Biochemist: How does a binder grip a surface that mixes exposed aromatic rings with charged and polar groups, when burying those groups costs them their water? That is the problem on this NIPSNAP domain-containing protein from a Chloroflexota bacterium, and our binder is a nanobody.

Target sequence: MIWTLAAWAGWRSSQVEAAEGLNMVRHRMHVVAEMGKYREAMAWISEMNAASRKLGLPEATAWSPISGEFNYIILETEYEDLASFDASQNKFQSDPQAMAVFRRGIDWGSHSHWPKDEVLISAPTIA

Starting nanobody: QVQLQESGGGLVQPGGSLRLSCAASGTIYRLYRMGWYRQAPGKERELVASIFSGGAAIYAESVEGRFTISRDNVKNTLYLQMNSLKPEDTAMYYCRDNVYDSWGQGTQVTVSS

This is the structural model for those sequences.
């Protein structure tokens, strides 16, 4: 490791600035429905998207792995940049009706596969 | 990765209060959503409360009105204020971060006469 603390701090600040100003952001949520609760999970996804639509926020695309794992769902939402992601999250979280929908996720969620979140930034490839 | 360390558990009488803390350390880029979970002997681990970086929170029905989750984004510390404790709140309490999928080792809460 040849980085100094000052160089490391500068590198980190540059990464954050790039993410906030220029890079697309993808939020990916991994959720698993408890056995027998798949329909509730799908209804919840529709209700979450309806809540986002009402607030003028991006809707999620739902994916299921073709590997055959039951009740596993991946939700992806794209944002123009990190600031847009943060603003969208704040707007959603400030709406009591949207939060009531989100809370209902407790009712169908697996007791052995807890939700995971990923927040990804696009990385330009070098030509 | 992120390391999580819980503290503040202990033995308390019914009706009492405890405040749990969870300190996050390590290589932290960004914490997004965190939560408290609990597991009583012979039972499955269950969500107690979850909180976003902006402060919005959700609670399990069994603790709503009695427990309050909060966070300090400067200190990267998560809290759970537990009031009106009941014997059924007896469990090992775990802190979790959804992004790093990291768990603490837990802190025991025992509510008994």
């Amino acid at each position: 490791m040849i980085w100094t603390l000052a160089a490391w701090a500068g590198w980190r600040s540059s990464q954050v600035e790039a993410a906030e100003g220029l890079n697309m952001v993808r939020h990916r949520m991994h959720v698993v429905a408890e056995m027998g609760k798949y329909r509730e999970a799908m209804a919840w996804i529709s209700e979450m998207n309806a809540a986002s639509r009402k607030l003028g926020l991006p809707e999620a695309t739902a994916w299921s792995p073709i590997s055959g794992e039951f009740n596993y769902i991946i939700l992806e939402t794209e944002y123009e940049d990190l600031a847009s992601f943060d603003a969208s999250q704040n707007k959603f979280q400030s709406d009591p009706q949207a939060m009531a929908v989100f809370r209902r996720g407790i009712d169908w969620g697996s007791h052995s596969h807890w939700p995971k979140d990923e927040v990804l930034i696009s990385a330009p490839t070098i030509a | 990765q992120v390391q999580l360390q819980e503290s503040g558990g202990g033995l308390v009488q019914p009706g009492g209060s405890l405040r749990l803390s969870c300190a996050a350390s390590g290589t932290i880029y960004r914490l997004y959503r965190m939560g408290w979970y609990r597991q009583a002997p012979g039972k499955e681990r269950e969500l107690v409360a979850s909180i976003f970086s902006g402060g919005a929170a959700i609670y399990a029905e069994s603790v709503e009105g009695r427990f309050t989750i909060s966070r300090d984004n400067v200190k990267n510390t998560l809290y759970l204020q537990m009031n009106s404790l009941k014997p059924e709140d007896t469990a090992m309490y775990y802190c979790r971060d959804n992004v790093y999928d990291s768990w603490g080792q837990g802190t025991q809460v025992t509510v008994s006469s």

Structural biologist: The site spans helices, strands and a loop. Every structure and binding outcome here comes from computer prediction, not measurement. Numbering runs sequentially along each chain, without an antibody scheme.

Biochemist: The binder's Ala56, in CDR2, rests against the target's Gln93 and Met99. Is A56L a gain-of-affinity change?

Structural biologist: No, predicted affinity falls sharply. No reliable bound arrangement emerges, possibly because leucine is too bulky for this spot.

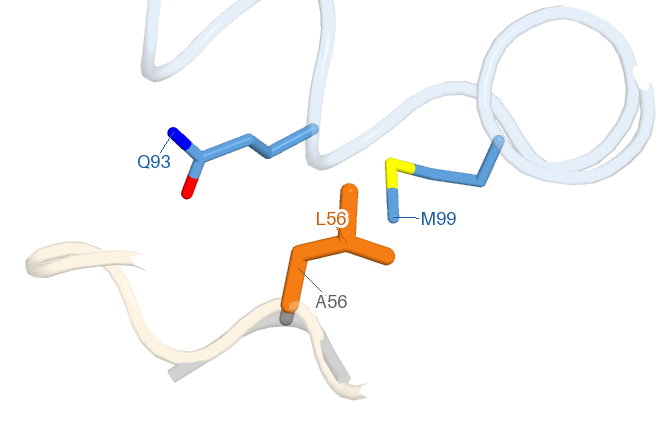
A56L overlaid on the earlier pose near Gln93 and Met99, with the old side chain gray, the new one orange and target residues blue. Throughout, dashed lines are the polar contacts of just the one model drawn; the discussion ignores those that don't recur across predictions.

Biochemist: Take that same alanine beside Gln93 and Met99. Up, down or flat for A56G?

Structural biologist: Up, in the prediction. Gly56 makes a backbone hydrogen bond to Gln93, and the binder's Tyr32 gains contact with the target's Val119. Losing the methyl may let the loop settle closer. This mutant becomes the current lead.

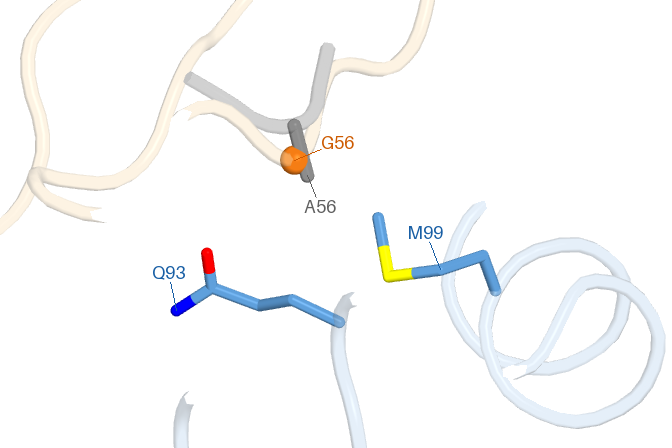
A56G beside the target's Gln93 and Met99.

Biochemist: The binder's Ile58, in CDR2, lies against the target's Phe102, Arg103 and Ile106. True or false: I58L strengthens binding.

Structural biologist: False; modelled binding is much weaker. Leucine touches the same residues, but the binder loses Glu44's hydrogen bond to the target's His111 and Arg96's packing against its Trp114. Moving the side-chain branch may shift how the whole nanobody sits.

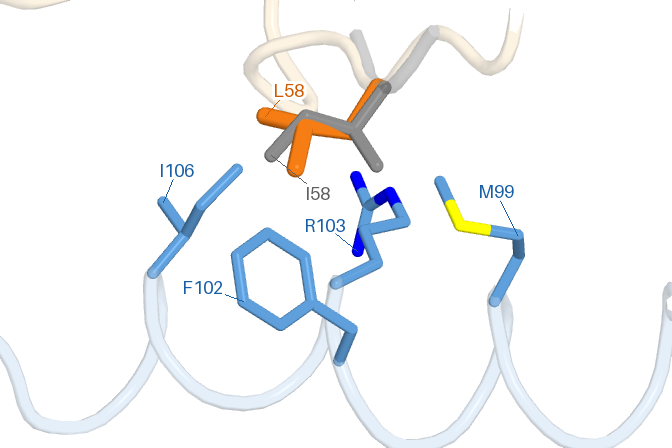
I58L with the target's Phe102, Arg103 and Ile106.

Biochemist: In CDR1, Tyr32 contacts the target's His27, Phe85, Gln89, Asp117 and Val119, and hydrogen-bonds to Gln89. What would you expect from Y32N?

Structural biologist: Expect weaker binding. Asn32 holds no lasting contact, probably being too short to replace the ring. The binder's Leu31 picks up Phe85, while its Glu44 loses the hydrogen bond to His111.

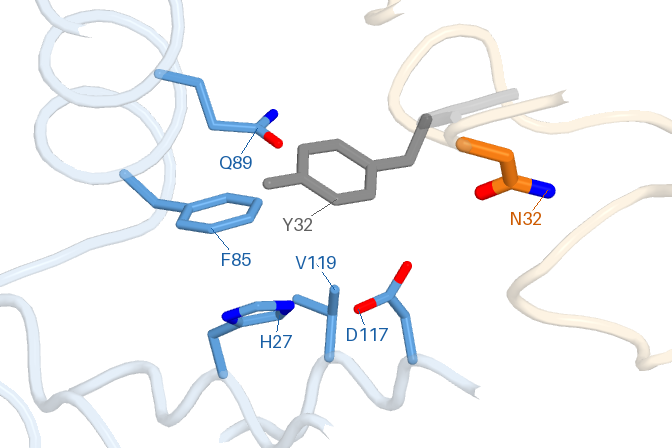
Y32N among the target's His27, Phe85, Gln89, Asp117 and Val119.

Biochemist: Tyr29, also in CDR1, only grazes the target's Val16 and Leu82. What does Y29R do to the strength of the complex?

Structural biologist: It is predicted to strengthen it. Arg29 has no persistent partner on the target, so the contacts don't explain the gain. The current lead now carries A56G+Y29R.

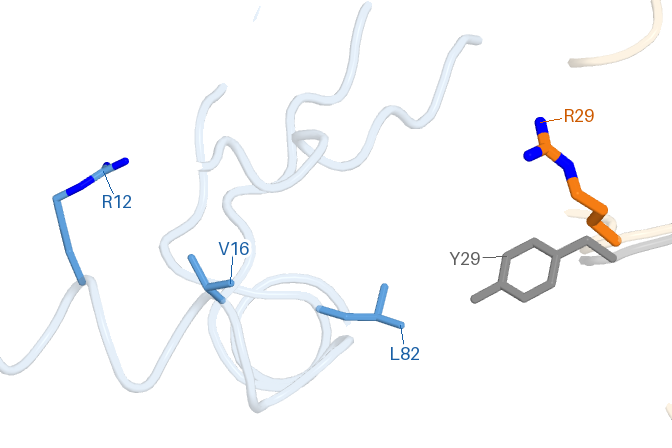
Y29R near the target's Arg12, Val16 and Leu82.

Biochemist: Asn98, in CDR3, hydrogen-bonds to the backbone of the target's Pro115. It also packs against Asp117, bonding to it both backbone to backbone and through a further hydrogen bond. Should N98K be considered a gain-of-binding mutant?

Structural biologist: No, it loses heavily in predicted binding, with no convincing placement on the target. Lysine might seem to suit an aspartate, but it probably cannot reproduce the short amide's hydrogen-bond geometry.

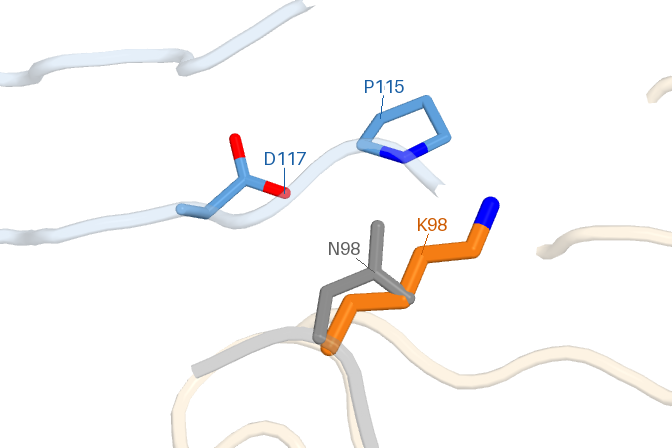
N98K overlaid on the earlier pose beside the target's Pro115 and Asp117.

Biochemist: Back to the binder's Tyr32, whose contacts include the target's Phe85 and Asp117. Does Y32K gain affinity?

Structural biologist: No, computed affinity drops steeply, and the binding mode is uncertain. As with asparagine, the ring's broad surface is gone, and a nearby negative charge apparently cannot compensate.

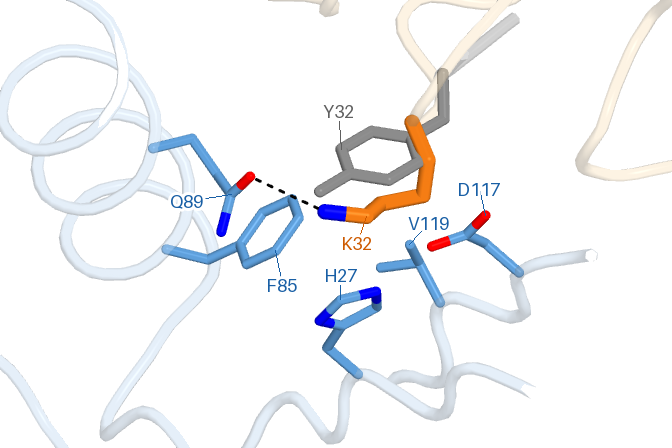
Y32K with the target's His27, Phe85, Gln89, Asp117 and Val119.

Biochemist: Consider the binder's Asn98 again, bonded to Pro115 and Asp117. Up, down or flat for N98V?

Structural biologist: Far down, as modelled. Valine keeps the packing and backbone pairing with Asp117 but loses the other hydrogen bonds, which suggests the amide matters. The binder's Tyr32 also leaves His27, and its Arg96 leaves Trp114. A new salt bridge from Arg29 to the target's Glu20, and backbone bonds from Gly54 and Gly55 to Gln93, don't make up for it.

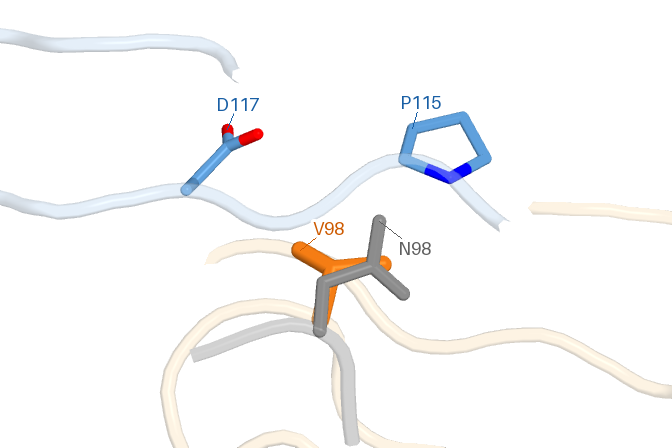
N98V beside the target's Pro115 and Asp117.

Biochemist: The current lead's Gly56 has that backbone hydrogen bond to Gln93. True or false: G56L strengthens binding.

Structural biologist: False; predicted binding is far weaker. The nanobody sits differently, with Leu56 against the target's Phe85 and Val119. Glycine beats alanine, and leucine fares badly in both backgrounds, so the original arrangement seems to leave little room here.

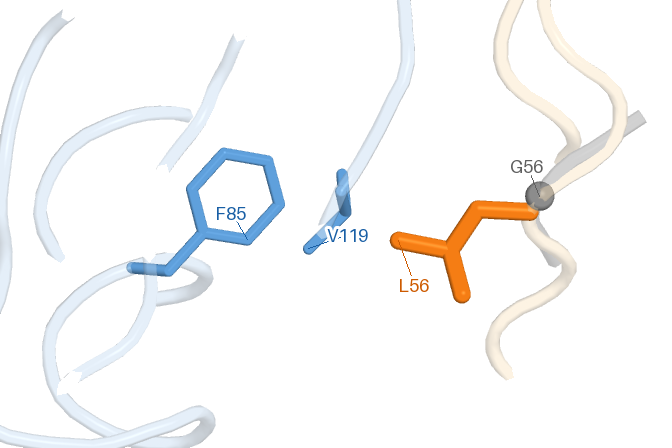
G56L with the target's Phe85 and Val119, the old binder overlaid on the new pose.

Biochemist: Phe52, in CDR2, presses against the target's Gln93 and Phe102. What would you expect from F52Y?

Structural biologist: Expect much weaker binding. Tyr52 keeps Gln93 but loses Phe102. The added hydroxyl may fit poorly in this largely nonpolar spot, displacing the ring.

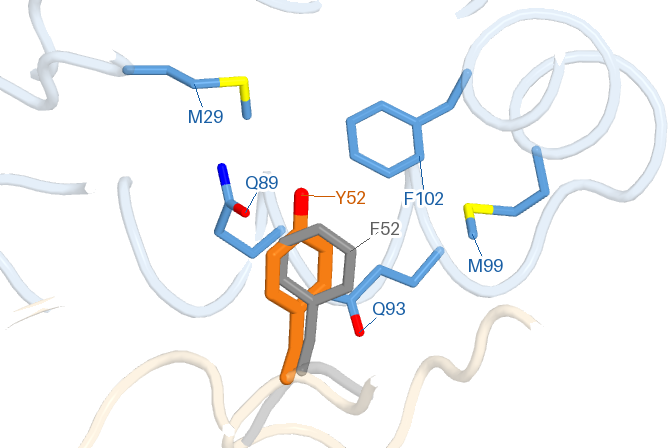
F52Y near the target's Gln93, Met99 and Phe102.

Biochemist: Arg96, in CDR3, lies against the target's Trp114 and hydrogen-bonds to the Pro115 backbone. What does R96Y do to the complex?

Structural biologist: It weakens it greatly in the prediction. Tyrosine still touches Trp114 but loses the Pro115 bond. The binder's Asn98 loses its packing and a hydrogen bond with Asp117, and Glu44 its bond to His111, though Gly55 gains a backbone bond to Gln93. Arginine probably matters because it can both cover a ring and reach a carbonyl.

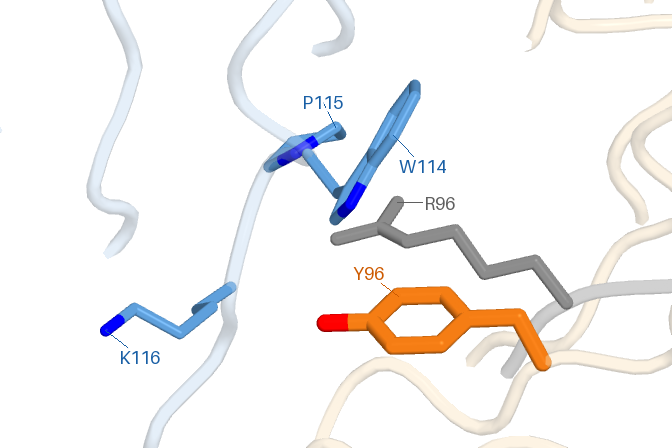
R96Y with the target's Trp114, Pro115 and Lys116.

Biochemist: The binder's Tyr32 combines ring packing with a hydrogen bond to the target's Gln89. Should Y32F count as a gain-of-binding mutant?

Structural biologist: No, predicted binding is about the same. Phenylalanine keeps all the packing without that hydrogen bond, and Gly55 gains a backbone bond to Gln93. Together with asparagine and lysine, this suggests the ring matters more than the hydroxyl. The current lead keeps tyrosine.

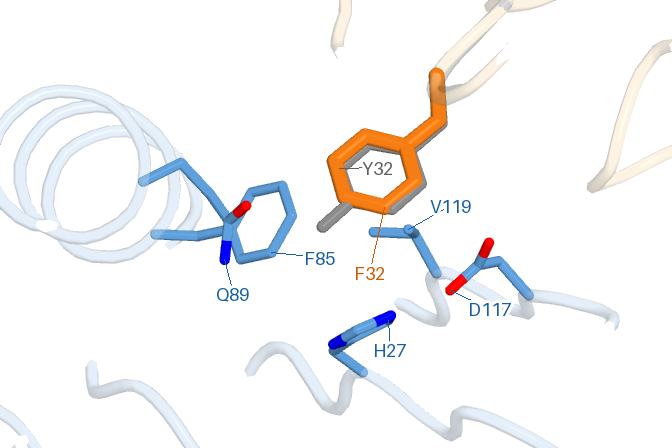
Y32F among the target's His27, Phe85, Gln89, Asp117 and Val119.

Biochemist: Gly55, in CDR2, just brushes the target's Gln93. Is G55E a gain-of-affinity change?

Structural biologist: No, modelled affinity is greatly reduced, and no dependable complex emerges. So light a contact explains little; perhaps the turn needs glycine's backbone freedom.

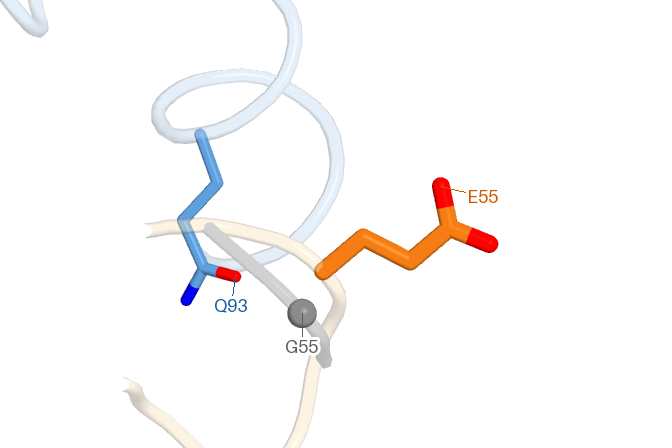
G55E overlaid on the earlier pose near the target's Gln93.

Biochemist: Arg33, in CDR1, packs against the target's Phe102 and forms a salt bridge with Asp117. Up, down or flat for R33Y?

Structural biologist: Sharply down, by prediction, with no well-defined docking. Tyrosine cannot form the salt bridge, so Asp117 may be left without a countercharge.

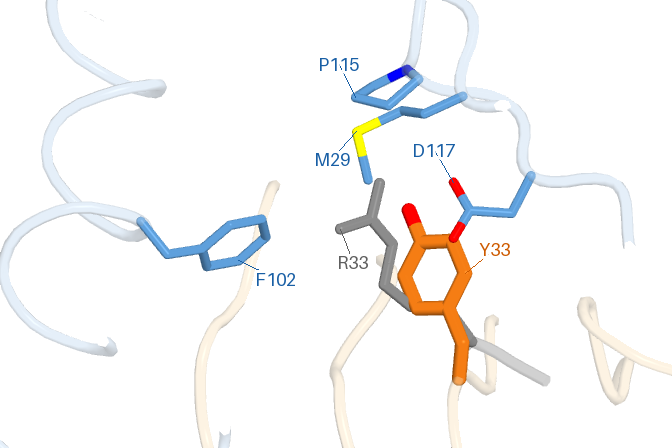
R33Y near the target's Phe102 and Asp117.

Biochemist: Gly54, in CDR2, skims the target's Asn90 and Gln93. True or false: G54L strengthens binding.

Structural biologist: False; computed binding is far weaker, and the nanobody's position is unresolved. Leucine may crowd the polar helix surface or distort the turn.

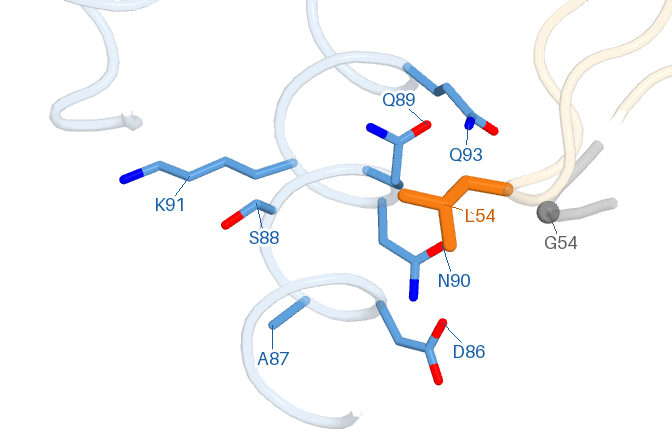
G54L overlaid on the earlier pose near the target's Gln89, Asn90 and Gln93.

Biochemist: Return to the binder's Phe52, against Gln93 and Phe102. What would you expect from F52S?

Structural biologist: Expect much weaker binding, with no trustworthy bound structure. Serine removes the ring, and tyrosine loses touch with Phe102, so both results suggest a need for a snug, nonpolar side chain.

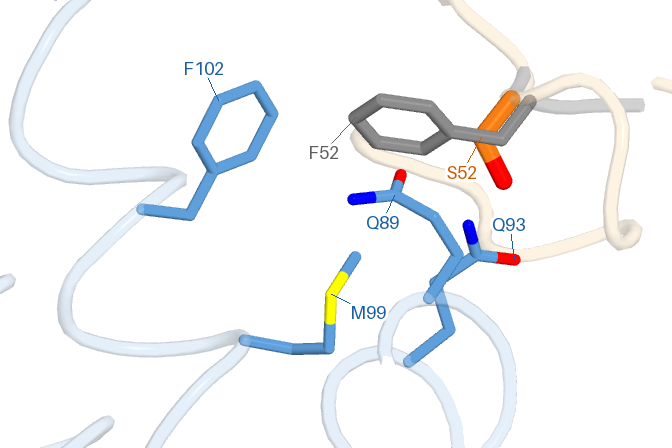
F52S overlaid on the earlier pose near the target's Gln93, Met99 and Phe102.

Biochemist: Which design comes out best overall?

Structural biologist: The one carrying A56G+Y29R. It is predicted to bind far better than the start, with a confidently modelled interface.

Final nanobody: QVQLQESGGGLVQPGGSLRLSCAASGTIRRLYRMGWYRQAPGKERELVASIFSGGGAIYAESVEGRFTISRDNVKNTLYLQMNSLKPEDTAMYYCRDNVYDSWGQGTQVTVSS

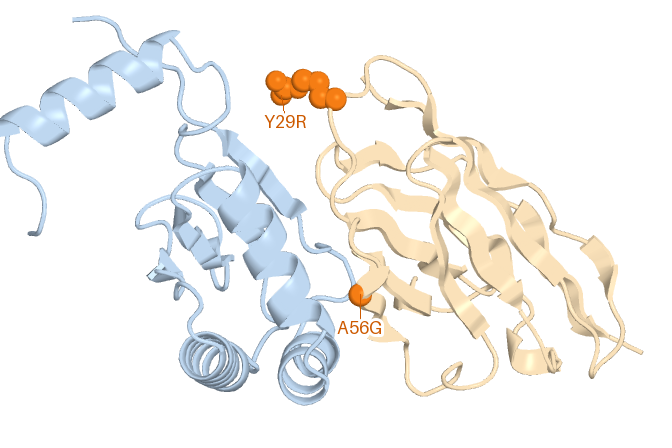
The final complex, with the target pale blue, the binder pale orange and side chains that differ from the start as orange spheres.

Biochemist: So what does this target want from a binder?

Structural biologist: The predictions favor an aromatic ring at binder position 32, over the target's Phe85 and Val119, with phenylalanine at 52 and isoleucine at 58 against its Phe102. Around the target's Trp114, Pro115 and Asp117, they favor Arg33 for the salt bridge, Arg96 for packing and backbone bonding, and Asn98 for close hydrogen bonds. Near Gln93, they favor glycine at binder positions 54, 55 and 56. Arg29 helps for reasons that remain unclear.

The binder's Tyr37, Arg45 and Trp103 also surround Trp114, and its Arg30 pairs with the target's Asp86, though no mutant tests these. The predictions argue against adding bulk to the CDR2 turn, removing the rings at 32 or 52, or trading Arg33, Arg96 or Asn98 for side chains that cannot make their polar bonds. Even changes as conservative as I58L and F52Y can carry a large predicted cost.